User: A phenylalanine sits in a loop at this site on a putative pre-16S rRNA nuclease from Bacteroidota.

The target is: MSKYLGIDFGLKRIGLSITDKEKIFAFPLTTIEFDNAFNFFKDLFFKEEVSKVVIGYPKRLSGVDSDIESSIKIFITKFKKQFPEIEIERFDERFTSKLASKAIVSSGLGKKKRSDKSLIDKVSAAIILQDYLTYNKSNL

The starting minibinder is: SEERLKEVIKELKELYKEFLNTKDKERKKEILDKMEELAEENKDIDDEKGFIGIVQVAIEKLRLALQ

The predicted pose of the binder on its target:
Amino acid sequence: MSKYLGIDFGLKRIGLSITDKEKIFAFPLTTIEFDNAFNFFKDLFFKEEVSKVVIGYPKRLSGVDSDIESSIKIFITKFKKQFPEIEIERFDERFTSKLASKAIVSSGLGKKKRSDKSLIDKVSAAIILQDYLTYNKSNL
Amino acid sequence: SEERLKEVIKELKELYKEFLNTKDKERKKEILDKMEELAEENKDIDDEKGFIGIVQVAIEKLRLALQ
């Protein structure tokens, strides 16, 4: 059985999450710099069978978020060229940063870790992917 | 501990599978209650990745969907 990868896309950093093989839970995986993303994906997809990548939408439709969406579209074009066998799906999960902070507080992590941008990014990616899994398995 | 977290993940997976396979709304609520209790009892053993907190957010969303 294959896994899904979740992406919380940013201009500088990309938060990553991955499912188990049964696609029940999404786990935070790592946060990477944008410039290293495709080398990381090459190594990851060699080690793990990934069939789908889920990418969120920007939080807002204007300003800096408009630049992020443009970068996502360029990223998707390059991604499909290098990994044509992997499906890409967009999933609208606004306000994931607030939910990521809430999840970190609920987990009992210390105050220093709750402000860690790298941790927030990968937890946000896990919330995006977990919501995707829940949406597809429930008849909502 | 890491071993306890793995056990908790396994239990949560089984409860969630039961939730998906159950059609009765009241039984689904009981399963969510069990999942929430398990997650809350074990939130202090969460790793640096915040998994238990992600599960708690997911349970909250599922509970709202059942209303």

How should I read the comparisons?

Expert: Every structure and binding verdict here comes from computation, not measurement. Each mutant is compared with the template, the best design so far.

User: Binder Leu62, in helix 3, rests against target Thr134. Is L62V likely to strengthen binding?

Expert: No, it is probably neutral. Valine only grazes Thr134, suggesting that this contact matters little.

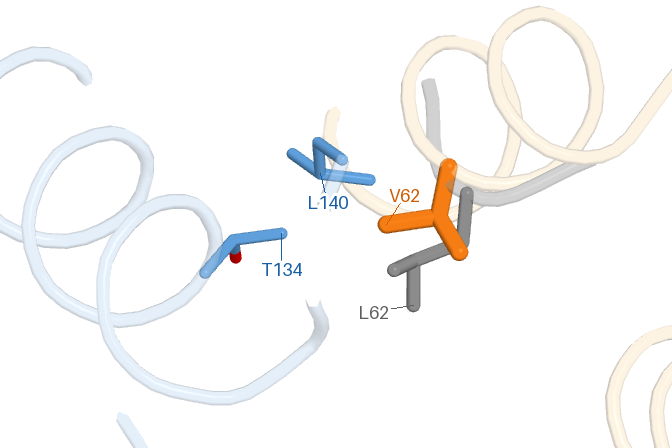
L62V near target Thr134 and Leu140, with the old side chain gray, the new one orange and target residues blue. These views use one predicted model apiece and draw its polar contacts as dashes; the discussion ignores those that don't recur across predictions.

User: Binder Lys13, in helix 1, touches target Ile24 and Phe25 and forms a salt bridge with Asp20. What is the expected outcome of K13V?

Expert: Probably greatly diminished binding. Valine keeps both hydrophobic contacts but loses Asp20, and binder Ala65 leaves target Leu140. A short, beta-branched side chain may lack reach and suit the helix poorly.

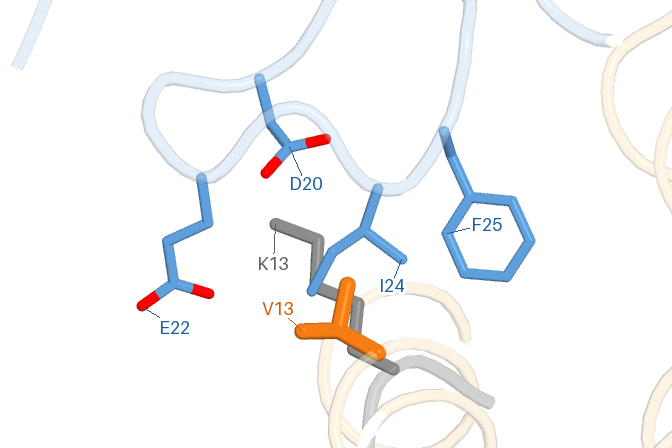
K13V beside target Asp20, Glu22, Ile24 and Phe25.

User: Binder Ile9, in helix 1, lies against target Phe27. How should I9K rank against the template?

Expert: Far below it in predicted binding. No reliable pose emerges, so its contacts are unknown. Burying a charge beside Phe27 is plausibly costly.

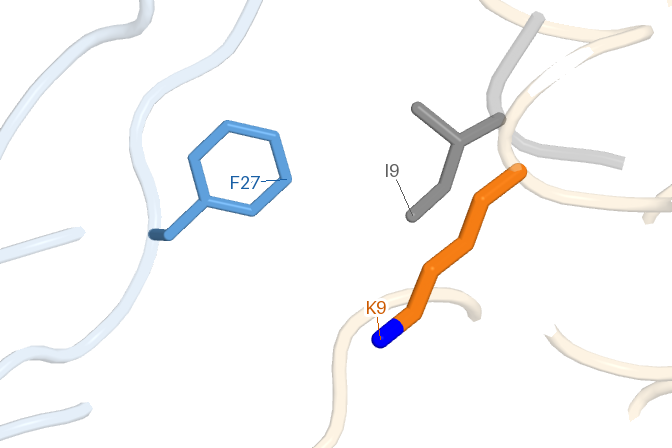
I9K with target Phe27.

User: Binder Leu12, in helix 1, contacts target Phe25, the loop phenylalanine. Is L12Y likely to strengthen binding?

Expert: No, it probably weakens it. Tyrosine still meets Phe25, so the contacts don't explain the drop, though its bulkier ring may fit poorly.

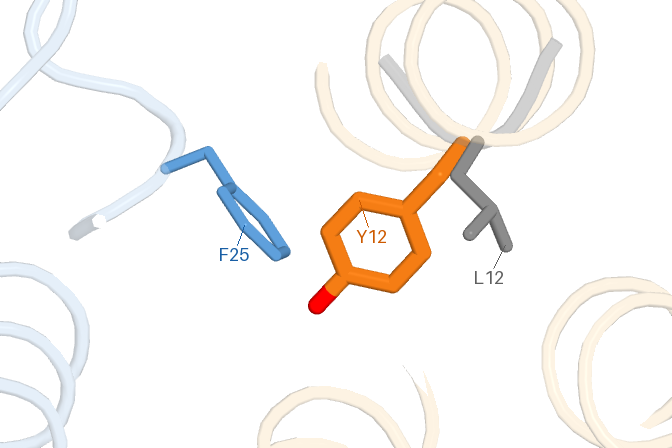
L12Y beside target Phe25.

User: Binder Ala58, in helix 3, just brushes target Gln130. What is expected of A58L?

Expert: Probably much improved binding, and this mutant becomes the template. Leucine settles against Gln130, and binder Tyr16 gains target Phe25, although binder Lys13 and Ile54 lose packing against Asp20 and Gln130, respectively. Leucine likely fills space that alanine leaves empty.

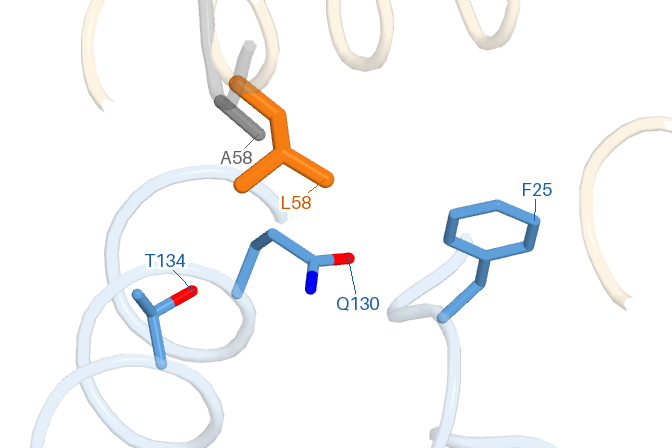
A58L among target Phe25, Gln130 and Thr134.

User: Binder Lys13 now pairs with target Asp20 and Glu22 while touching Ile24 and Phe25. Where should K13M rank?

Expert: Level with the template, by prediction. Methionine forms no salt bridge but reaches Asp20, Ile24 and Phe25. Valine's trouble therefore seems to be shape more than lost charge.

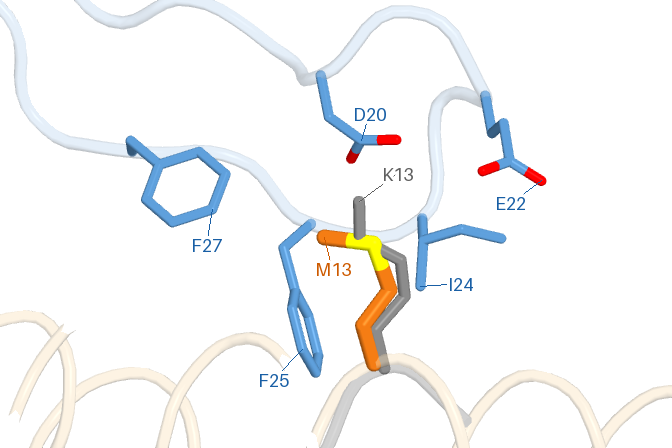
K13M near target Asp20, Glu22, Ile24 and Phe25.

User: Binder Leu20, in helix 1, leans on target Lys137. Is L20Q likely to strengthen binding?

Expert: No, it is probably neutral. Glutamine meets target Asn139 instead, while binder Lys13 regains packing against target Asp20 and loses its Glu22 bridge. This edge appears tolerant of a polar residue.

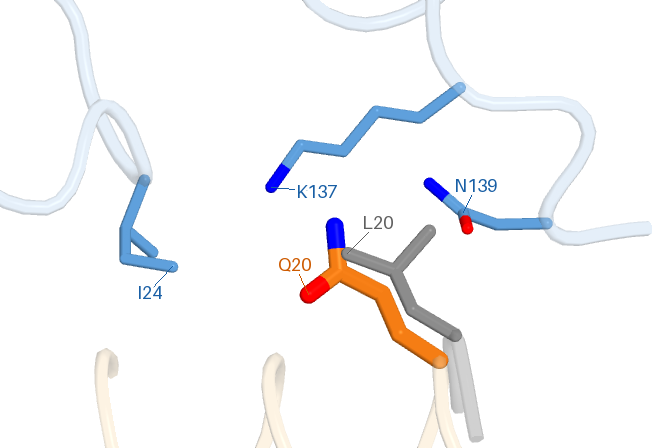
L20Q with target Ile24, Lys137 and Asn139.

User: Binder Ile54, in helix 3, touches target Pro28 and Val123. What outcome is expected for I54V?

Expert: Probably improved binding, so the swap joins A58L in the template. Valine keeps Pro28 and trades Val123 for target Ala126 and Ile127. Binder Asp47 gains target Lys113, binder Val57 gains Ile127, and binder Glu48 makes a backbone hydrogen bond to target Lys122. Contacts with target Ser107 go, as does binder Val55's with target Phe25. The smaller side chain may let the helix seat better.

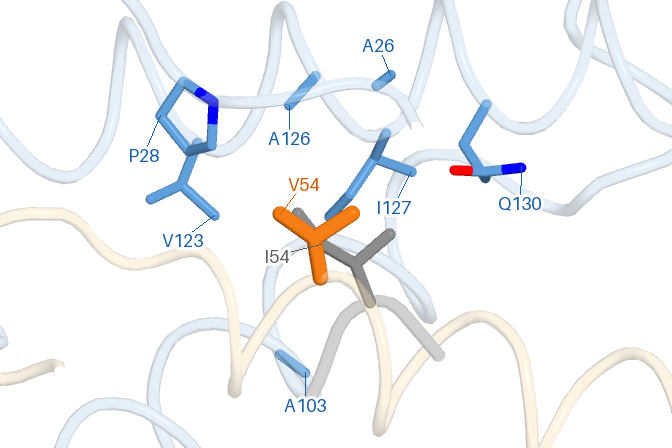
I54V among target Pro28, Val123, Ala126 and Ile127.

User: Binder Gly53, in helix 3, has no lasting target contact. How should G53A rank?

Expert: Level with the template in predicted binding. Alanine touches target Ala103, binder Lys43 reaches target Ser106 and Ser107, and binder Asp47 meets target Leu109. A methyl group apparently fits but adds little.

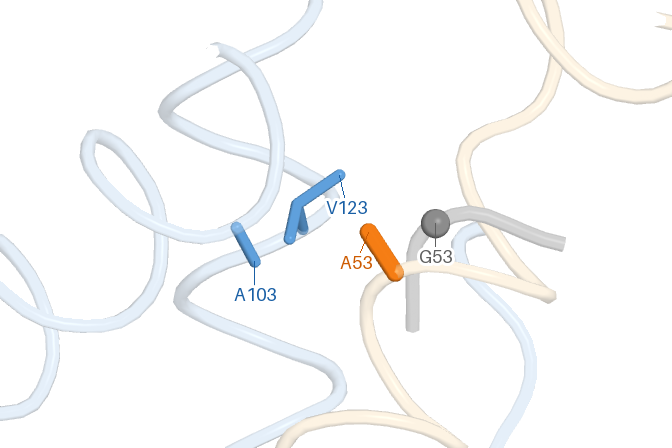
G53A near target Ala103 and Val123.

User: Binder Ile9 still lies against target Phe27. Is I9V likely to strengthen binding?

Expert: No, it is probably neutral. Valine keeps that contact. Taken with the lysine mutant, this suggests that nonpolar character matters more here than exact size.

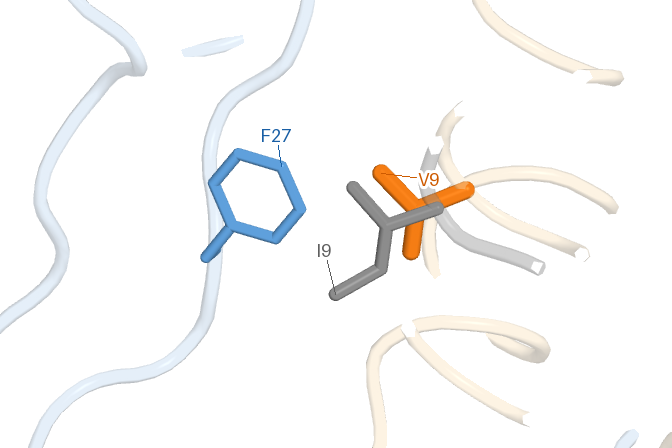
I9V beside target Phe27.

User: Binder Glu48, in helix 2, has that backbone hydrogen bond to target Lys122. What is expected of E48G?

Expert: Probably unchanged binding. Glycine only skims target Leu109, Lys113 and Leu119. The hydrogen bond goes, along with contacts from binder Asp47 and Val57. New ones may compensate, including a salt bridge from binder Glu60 to target Lys102.

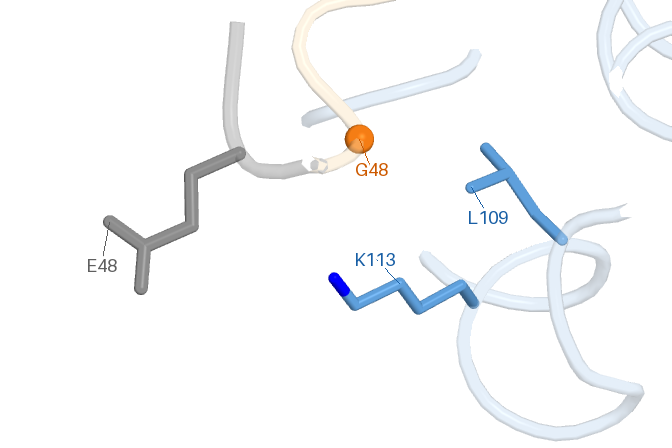
E48G near target Leu109 and Lys113.

User: Binder Lys13 retains its salt bridge to target Asp20 and its contacts with Ile24 and Phe25. Where should K13F rank?

Expert: Probably level with the template. The ring covers all three plus target Glu22. Like methionine, it seems large enough to replace the salt bridge with packing.

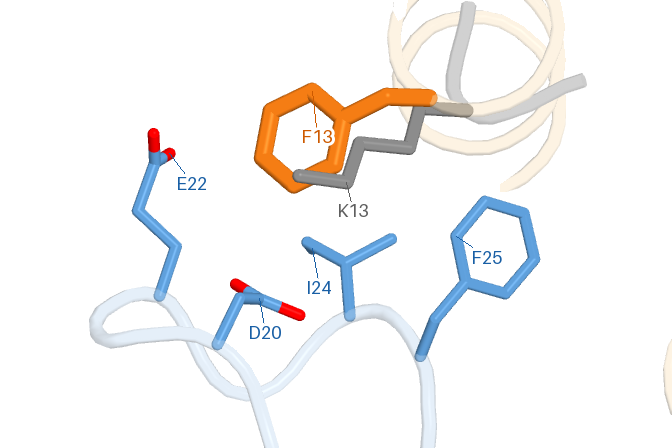
K13F beside target Asp20, Glu22, Ile24 and Phe25.

User: Binder Phe51, in helix 3, meets target Phe25 and Phe27. Is F51Y likely to strengthen binding?

Expert: No, it is probably neutral. Tyrosine keeps Phe27 and exchanges Phe25 for target Pro28. Binder Ile9 and Val55 pick up Phe25, perhaps offsetting the shift.

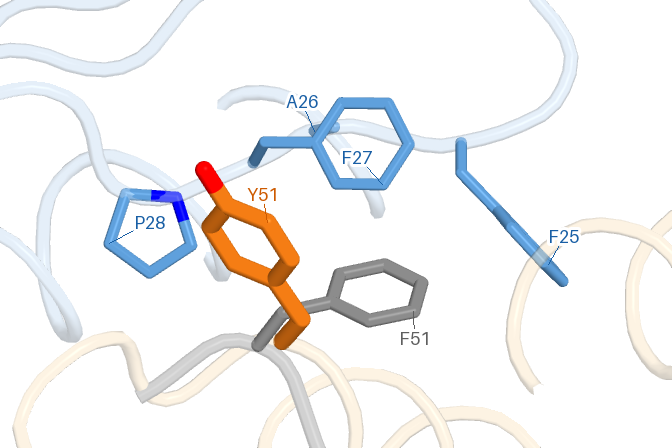
F51Y with target Phe25, Ala26, Phe27 and Pro28.

User: Binder Lys49, in helix 2, lightly brushes target Pro28, Leu119, Lys122 and Val123. What is the expected outcome of K49W?

Expert: Probably unchanged binding. Tryptophan lies against target Phe27 and Pro28 and hydrogen-bonds to the Pro28 backbone. The contacts don't explain why no gain follows.

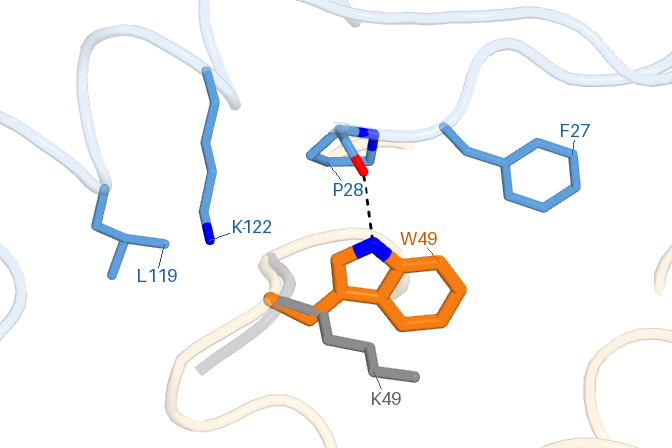
K49W near target Phe27, Pro28, Leu119 and Lys122.

User: How should K49Q, replacing the same loosely engaged lysine, rank?

Expert: Level with the template, by prediction. Glutamine grazes the same target residues plus Leu29, suggesting that the positive charge is dispensable.

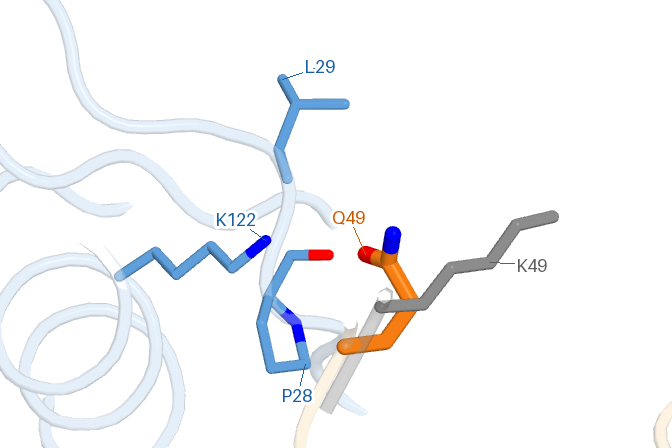
K49Q near target Pro28, Leu29 and Lys122.

User: Binder Tyr16, in helix 1, covers target Ile24 and Phe25. Is Y16M likely to strengthen binding?

Expert: No, it is probably neutral. Methionine keeps both contacts, and binder Met35 also reaches Phe25. Hydrophobic bulk seems sufficient without a ring.

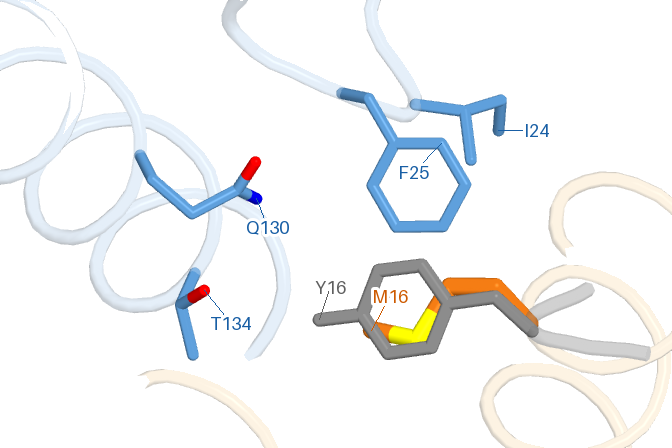
Y16M with target Ile24, Phe25, Gln130 and Thr134.

User: Which design comes out best overall?

Expert: The one carrying A58L and I54V. Its predicted binding is far better than the starting design's, and its interface is modelled with confidence.

Its sequence is: SEERLKEVIKELKELYKEFLNTKDKERKKEILDKMEELAEENKDIDDEKGFIGVVQVLIEKLRLALQ

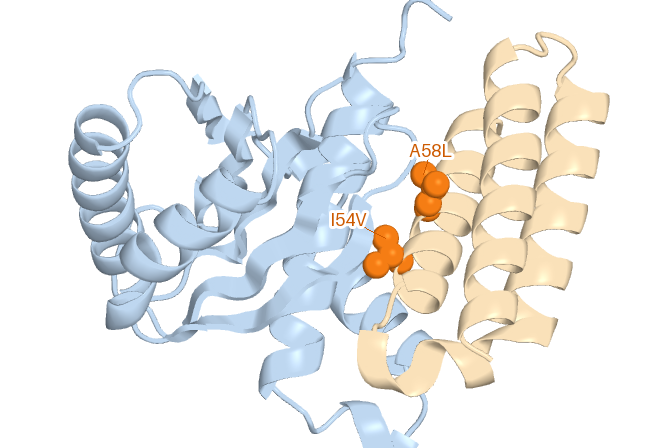
The final complex, with the target pale blue, the binder pale orange, and the I54V and A58L side chains as orange spheres.

User: What does this target want from a binder?

Expert: The predictions favor hydrophobic cover over target Ile24, Phe25 and Phe27, supplied by binder positions 9, 12, 13, 16 and 51. Position 9 takes isoleucine or valine, 12 prefers leucine to tyrosine, 16 takes tyrosine or methionine, and 51 takes phenylalanine or tyrosine. Position 13 appears to need enough reach for target Asp20, which lysine, methionine and phenylalanine all have.

Along binder helix 3, they favor closely matched sizes: leucine at 58 against target Phe25 and Gln130, and valine at 54 against target Pro28, Ala126 and Ile127. Modelled salt bridges flank this core, from binder Lys17, Asp47 and Lys61 to target Glu22, Lys113 and Asp131, respectively, though no swap isolates their value.

The swaps at binder positions 20, 48, 49, 53 and 62 make little predicted difference, even when they add contacts. The choices the predictions argue against are lysine at 9, valine at 13 and, less sharply, tyrosine at 12.